# Interface chemistry of a minibinder against a KSB1 phosphatase

## The starting design

The starting design is a 64-residue minibinder that rests two helices against a surface made largely of loops. Its target is the DSP-PTPase phosphatase fused to NAD+ kinase domain-containing protein of a candidate division KSB1 bacterium, and the sequence used may be just one domain of it. All structures and changes in binding described here are computed predictions, not experimental observations.

Target sequence: MKKLVFPLLITLFVIKASAQEKDSNNANRLVQIEAALKSEVPRVLCLNENVATGGQPKSAAFAKLASNGYRSVLTLRTDKENVDLKKDRELTEAAGMRYIQIPVVTAAPDPKHVEEFIKTVQDKKNYPMLIYCGSANRVAAFWMIYRVVAEGWAEEKAMEEAVKIGLTRPELKAFVQSYLASNKQK

Starting binder sequence: MLEFNPKYMEEYEEMFRESLRKLFQAVEKNGGKVTEAEFKQEAEDIMDLLEYEIEQFNERKRAQ

The two are predicted to dock like this:
């Protein structure tokens, strides 16, 4: 009895100290990854250990993502934009990552693409993931919907995060509000 | 507030020139034919990034 109590207290202390050290090391790692990507991914933001967001990556970004443990890249850019998505896919896959495209048009976002986005983000095999578009605006809008719909975030908190990601466009804000209002009536 | 320090006008001009080049490339990629919505989306993404780059440049220069 007494012998088990003393080892138990030491074990609980070690578990608590180890968890606190792991959280501190994880936050430091995210800062280091974000700093390493900043020259290659405009507006890059590591939201957590699983997801980073940004604008159009430079070609060198894809190898750097892989070397930092990333497993997938999701673009919301369309084939009509000034981007060589075939080359982005080639560089992503050559670095051993999955490349996923969900083409989002800012002026007319499609709720079916939101559903596809949520499904893609919920697939933990994609983590860690970079999600990008031209300027991070479309990513911010779709991520806000994901936070509210899939993770139950309050809209105000999700909006604050989305603004940090790069949400500025009134038409995208209107789409988010419309989508979330329709979703609440389910 | 987007600020332009007169000391660095040549650097800002280079950023503008690169941004305009990207916009032309979008039109060229589509064979010289883009819808107004496609053109606007590209232009607005380019402007968002240009503003971001100017802010980052200015912040770096203030730290010197």
């Amino acid at each position: 009895m007494k012998k088990l109590v003393f080892p138990l207290l030491i074990t609980l202390f070690v578990i608590k100290a180890s968890a606190q050290e792991k959280d501190s090391n994880n936050a430091n790692r995210l800062v280091q990854i974000e700093a390493a990507l900043k020259s290659e991914v405009p507006r890059v933001l590591c939201l957590n250990e699983n997801v980073a967001t940004g604008g159009q990556p430079k070609s060198a970004a894809f190898a750097k993502l892989a070397s930092n443990g990333y497993r997938s890249v999701l673009t919301l850019r369309t084939d009509k934009e000034n981007v060589d998505l075939k080359k982005d896919r080639e560089l992503t896959e050559a670095a051993g990552m999955r490349y996923i495209q969900i083409p989002v048009v800012t002026a007319a976002p499609d709720p079916k693409h939101v559903e596809e986005f949520i499904k893609t983000v919920q697939d933990k095999k994609n983590y860690p993931m970079l999600i990008y578009c031209g300027s991070a605006n479309r990513v911010a809008a779709f991520w806000m919907i994901y936070r509210v719909v899939a993770e139950g975030w309050a809209e105000e908190k999700a909006m604050e995060e989305a603004v940090k990601i790069g949400l500025t466009r009134p038409e995208l804000k209107a789409f988010v509000q419309s989508y979330l209002a329709s979703n609440k009536q389910k | 507030m987007l600020e332009f320090n007169p000391k660095y006008m040549e650097e800002y001009e280079e950023m503008f020139r690169e941004s305009l080049r990207k916009l032309f490339q979008a039109v060229e990629k589509n064979g010289g034919k883009v819808t107004e919505a496609e053109f606007k989306q590209e232009a607005e993404d380019i402007m968002d990034l240009l503003e971001y780059e100017i802010e980052q440049f200015n912040e770096r220069k203030r730290a010197q």

Binder helix 1 follows the target loop from D79 to V83, meeting it through K22, Q25, A26, K29 and N30. Helix 2 presents an acidic face, on which binder E38, E42, E44 and D45 form salt bridges with target K80, R77, R169 and R138, respectively. Binder Q41 and D48 add hydrogen bonds, and further along, L49 and Y52 lie against the target's P42.

## Helix 2 and the target's loops

In round 1, L49E is predicted to be neutral. The binder's leucine rests against target P42 and S135, whereas glutamate finds no lasting partner. Binder D48 and Y52 gain backbone-mediated hydrogen bonds with target R43, while binder D45 loses its packing against target G134. These changes may offset one another, and the starting design is retained.

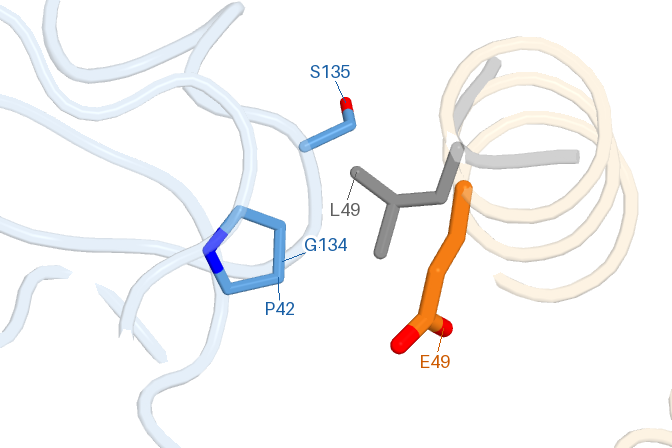
L49E beside target P42, G134 and S135, with the old side chain in gray, the new one in orange and target residues in blue. Throughout, dashed lines are the polar contacts of just the one model drawn; the text goes by what most predictions agree on, which may be fewer bonds.

Round 2 combines E42A/D45P, which is expected to reduce affinity sharply. Beforehand, binder E42 pairs with target R77 and hydrogen-bonds to the backbone of N82, while binder D45 pairs with target R138 and sits against G134 and S135. The variant cannot be placed reliably on the target. Removing the carboxylates could account for this, as could putting proline inside a helix, but the effects cannot be separated.

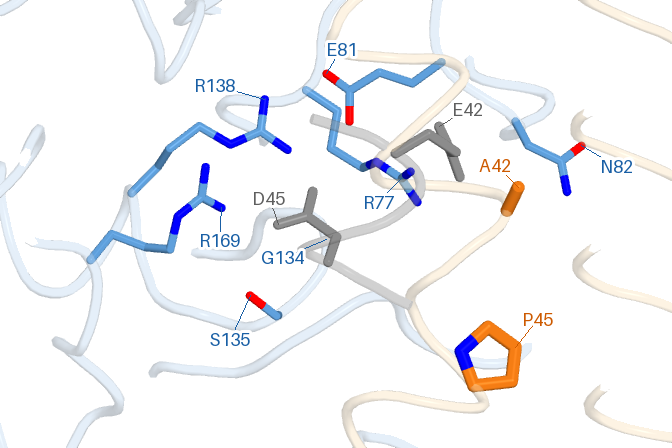
E42A/D45P laid onto the earlier design's pose, with target residues including R77, N82, S135 and R138.

E42Y, in round 3, is predicted to be deleterious. Tyrosine lies against target E81 and hydrogen-bonds to the K80 backbone, but gives up the links to R77 and N82. Binder Q41 also loses its hydrogen bond to target E81. The ring's new contacts apparently repay only part of what glutamate provides.

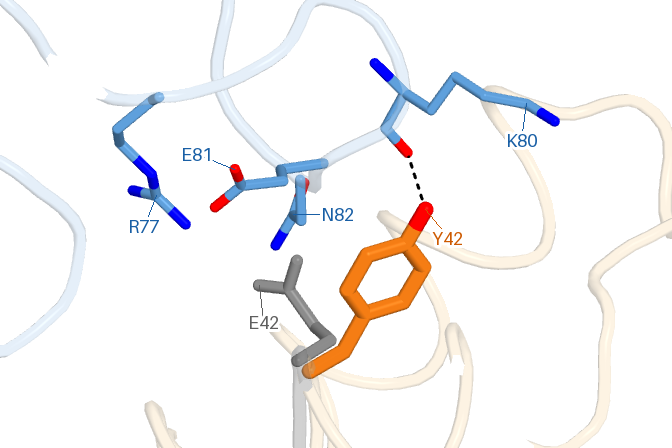
E42Y with target R77, K80, E81 and N82.

## Helix 1 around target N82

Round 4 introduces K22N, which is expected to help. Lysine and asparagine make the same backbone hydrogen bond to target N82, so the local contact does not explain the gain. Elsewhere, binder E42 shifts its packing from target N82 to E81, and binder Y52 gains a hydrogen bond to the backbone of target R43. The K22N variant becomes the best design so far.

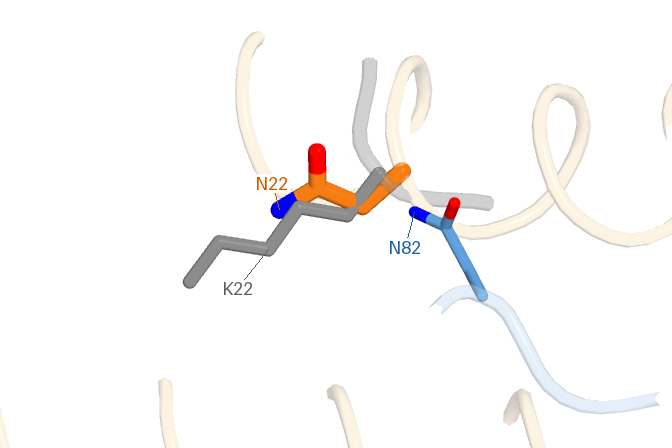
K22N next to target N82.

The pair A26F/V27I, added in round 5, is expected to enhance affinity. Where alanine touches target N82, phenylalanine lies against K80 and E81, whose side chains offer nonpolar stretches beneath their charged tips. Binder position 27 has no persistent target contact as either valine or isoleucine. The ring is therefore a plausible source of the gain, although an effect of I27 within the binder cannot be excluded. Both edits are carried forward with K22N.

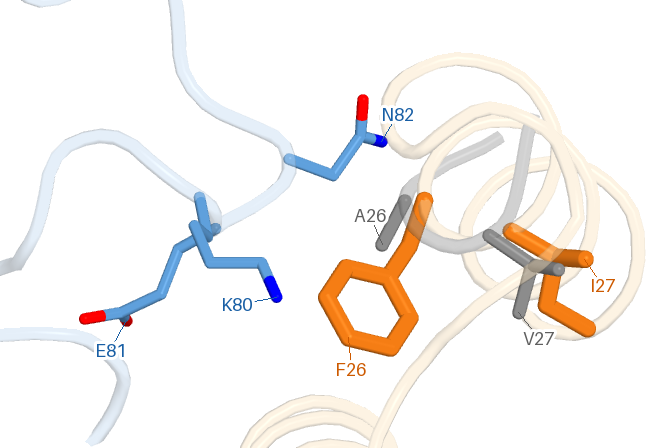
A26F/V27I with target K80, E81 and N82.

## The polar face of helix 2

In round 6, Q41R/E44G is expected to hurt. Binder Q41 hydrogen-bonds to target E81 and T106; arginine replaces those bonds with a salt bridge to E81, but brings positive charge near target R77 and R138. Glycine at binder position 44 loses the salt bridge to target R169 and only grazes that residue. Repulsion, the missing ion pair and glycine's low helix propensity may all contribute, despite a new salt bridge between binder D48 and target R43.

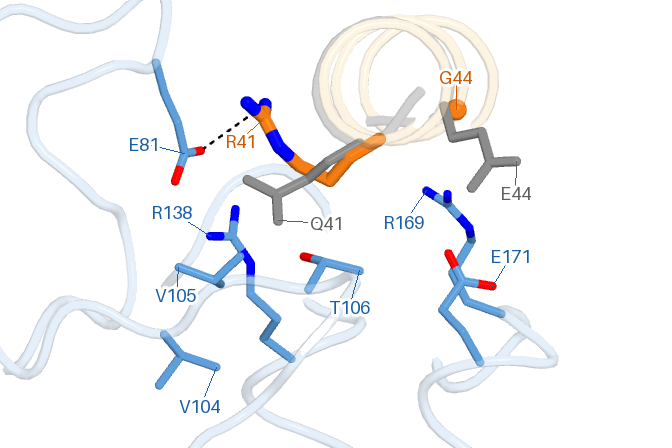
Q41R/E44G among target residues including E81, T106, R138 and R169.

Round 7 tests D45M/D48N, and the pair is predicted to be strongly deleterious. In the best design so far, both binder aspartates hydrogen-bond to target S135 and pair with R169, and binder D45 also pairs with target R138. No dependable binding arrangement emerges for the variant. This arginine-rich patch seems to call for negative charge, though the share owed to each edit is unknown.

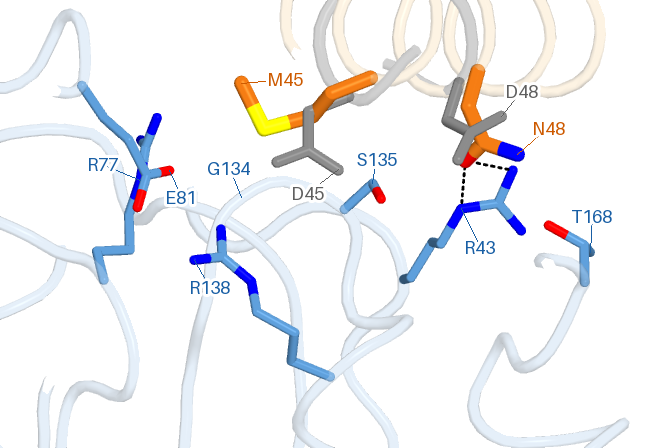
D45M/D48N with target residues including R43, R77, G134, S135 and R138.

E42T, the edit of round 8, is expected to reduce affinity greatly. Threonine keeps none of the glutamate's contacts with target R77, E81 and N82. Helix 1 is affected too, as binder Q25 and K29 lose hydrogen bonds to target N82 and D79, respectively. A short, neutral side chain probably cannot bridge to this loop, whereas the longer tyrosine at least reaches it.

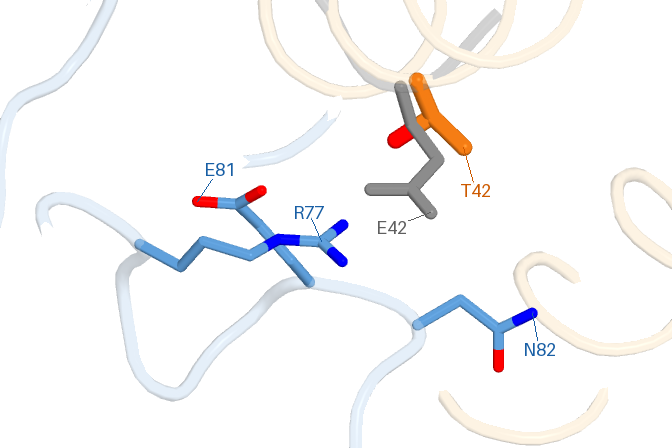
E42T with target R77, E81 and N82.

Round 9 brings K33Q/Q41K, which is expected to hurt badly. Binder K33 lies in a loop with no stable target contact, while binder Q41 holds target E81 and T106. The variant's placement is too uncertain to assign new contacts. Lysine at position 41 may be unwelcome near the target's arginines, as suggested for Q41R, but neither edit is tested alone.

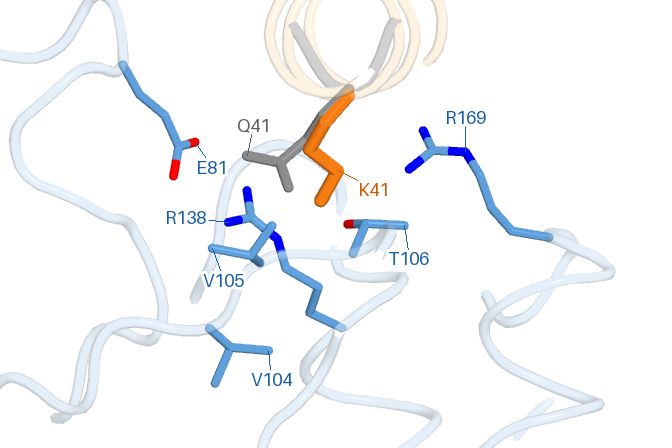
Q41K laid onto the earlier design's pose, with target residues including E81, T106 and R138.

In round 10, E44W is predicted to be deleterious. Tryptophan packs against target R169 and P170 but lacks the glutamate's salt bridge and backbone hydrogen bond to R169. Pairing with that arginine appears to be worth more than a larger contact surface, even though the glutamate sits near the like charge of target E171.

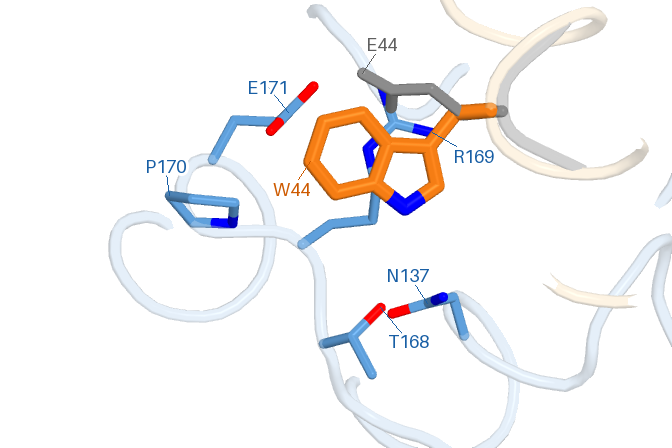
E44W beside target residues including R169, P170 and E171.

D45E, in round 11, is expected to reduce affinity. Glutamate keeps the salt bridge to target R138 and hydrogen-bonds to the backbone of G134 and S135, but no longer pairs with R169. Binder Q41 loses hydrogen bonds to target E81 and T106, and binder D48 loses its bond to target S135. Since the charge is unchanged, the extra methylene group probably disturbs a network that fits aspartate's length.

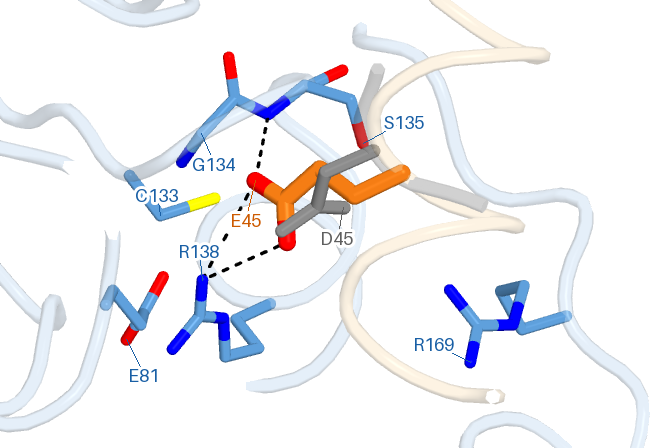
D45E with target residues including G134, S135, R138 and R169.

## The binder's N-terminal loop

Round 12 makes the edit K7E, which is predicted to be beneficial. Neither residue has a sustained contact with the target, so the contacts offer no explanation. A more negative binder might suit the basic target site at long range, or the edit might act on the binder's own fold. K7E joins the best design so far.

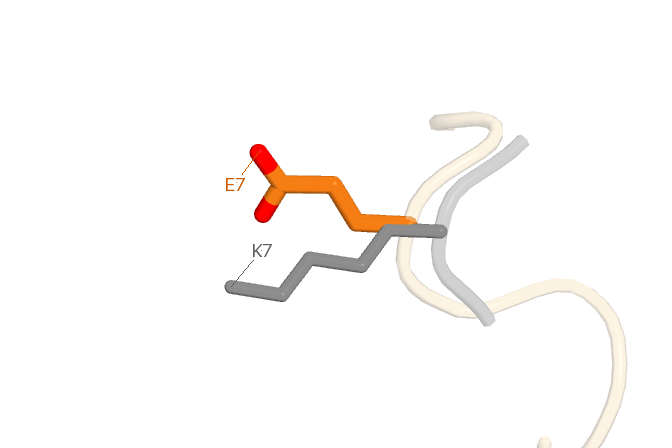
K7E, with no target residue near enough to be drawn.

## Helix 1 and the backbone of target D79 to V83

In round 13, K29R is expected to hurt considerably. The binder's lysine donates hydrogen bonds to the backbone of target D79, E81 and V83, whereas arginine only brushes the loop. Binder F26 also loses contact with target K80, and binder E42 with target E81. The compact ammonium group likely fits among the backbone carbonyls in a way that a broad, flat guanidinium cannot.

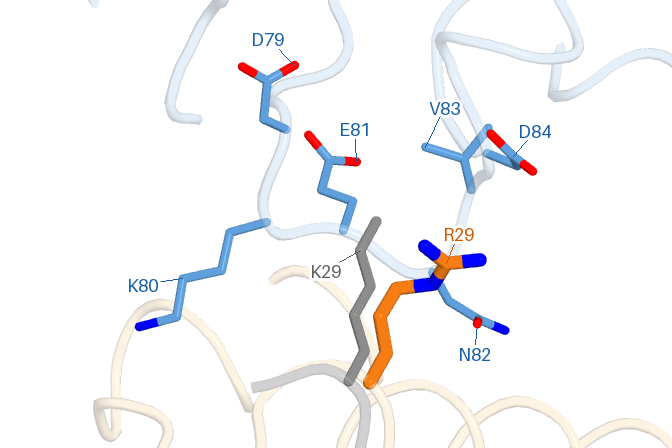
K29R beside the target loop from D79 to D84.

N30H, tried in round 14, is predicted to be highly deleterious. Like asparagine, histidine lies against target K80 and hydrogen-bonds to its backbone, so its own contacts leave the loss unexplained. Nearby, however, binder F26 and E38 stop packing against target K80, and binder E42 against target E81. The bulkier ring may shift the loop relative to these partners.

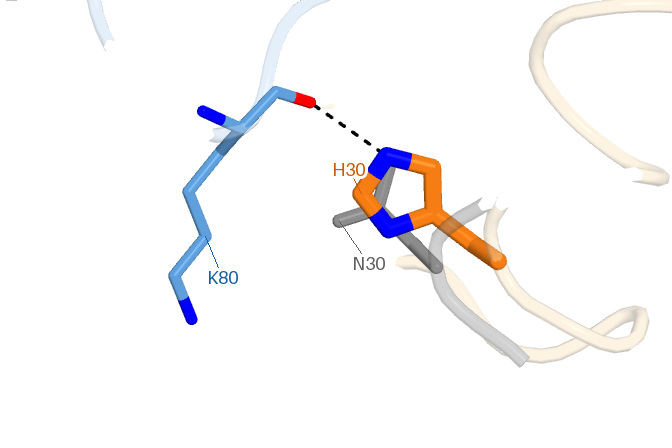
N30H next to target K80.

## Where both helices meet the target

Round 15 pairs E42A/E44L and is expected to reduce affinity substantially. Alanine loses the salt bridge to target R77 and scarcely reaches N82. Leucine retains the packing and backbone hydrogen bond with target R169, but not the ion pair. Binder D45 picks up target R77, yet binder Q25 and K29 lose hydrogen bonds to the target loop. This loosening of helix 1 resembles that with E42T, although either edit could contribute here.

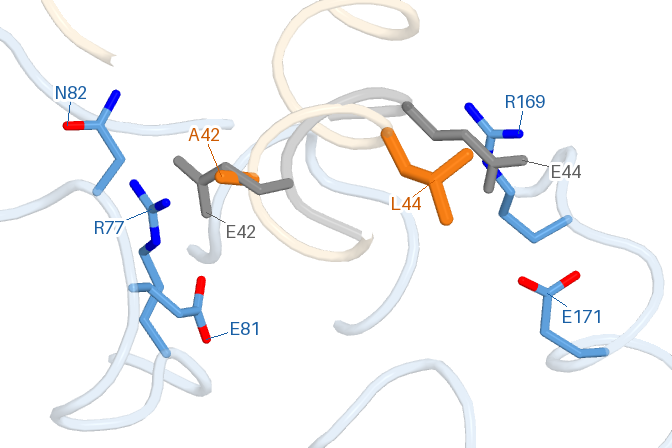
E42A/E44L with target R77, E81, N82, R169 and E171.

In round 16, Q41M is predicted to be severely deleterious. Methionine rests on target T106 and A107 but cannot reproduce the glutamine's hydrogen bonds to E81 and T106. Binder E42 also loses its hold on target E81 and the N82 backbone. Because methionine and glutamine are similar in size, the amide's hydrogen bonding is probably what this site rewards.

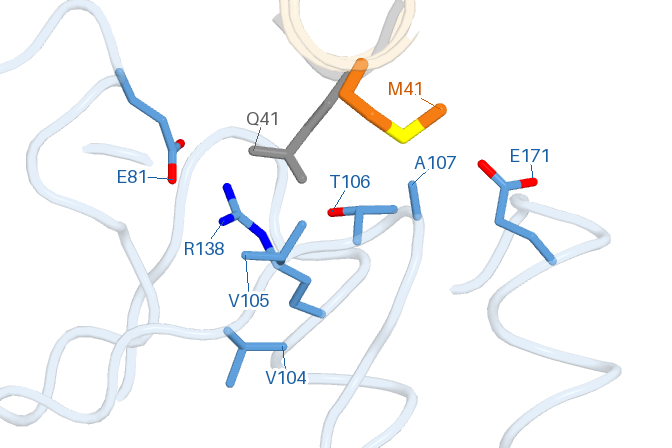
Q41M among target residues including E81, T106 and A107.

F26S, in round 17, is expected to hurt greatly. Serine trades the ring's packing against target K80 and E81 for a hydrogen bond to the N82 backbone. Meanwhile, binder N22 and Q25 lose their bonds to target N82, and binder K29 its bond to target D79. Together with round 5, this suggests that a large nonpolar side chain helps seat helix 1 on the loop.

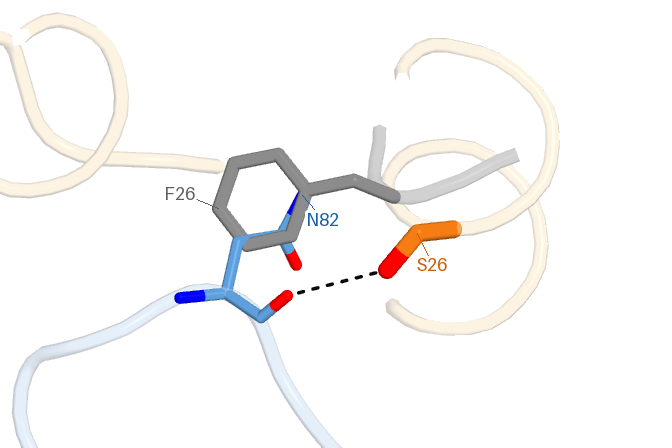
F26S beside target N82, with the old binder laid onto the new pose.

## What the target wants from a binder

The best design overall is that of round 12, carrying K7E/K22N/A26F/V27I. It is predicted to bind far better than the starting design, and its interface is modelled with confidence.

Final binder sequence: MLEFNPEYMEEYEEMFRESLRNLFQFIEKNGGKVTEAEFKQEAEDIMDLLEYEIEQFNERKRAQ

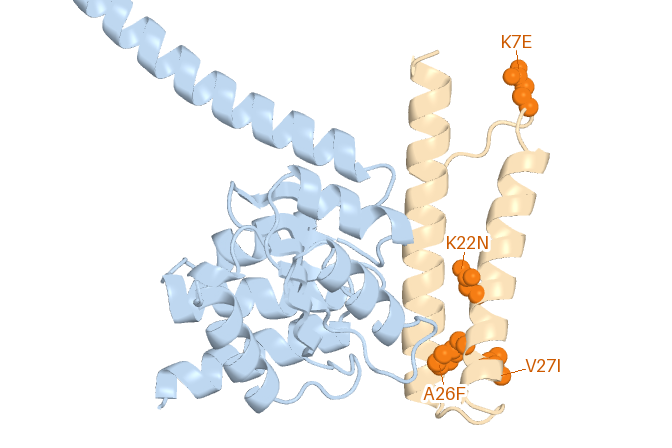
The whole final complex, with the target in pale blue, the binder in pale orange and side chains that differ from the start as orange spheres.

On helix 1, the predictions favor a close fit to the target loop from D79 to V83: lysine at binder position 29 and asparagine at 30 to bond with its backbone, and phenylalanine at 26 to cover target K80 and E81. Binder N22 and E7 are also favored, for reasons the contacts leave open, while I27 is supported only in combination with F26.

On helix 2, they favor acids matched to the target's arginines, with binder E42 facing target R77, E44 facing R169, and the shorter D45 reaching both R138 and R169. Binder position 41 is best served by a neutral amide that bonds to target E81 and T106. Binder E38, D48 and Y52 extend the interface but are not tested individually, and position 49 tolerates glutamate in place of leucine.

The predictions argue against neutralizing the central acids, shrinking position 26, or exchanging polar partnerships for packing alone at positions 41 and 44, and more tentatively against positive charge at 41. Even charge-preserving edits such as K29R and D45E are expected to reduce affinity, so this target appears to select for the length and shape of a side chain as well as its charge.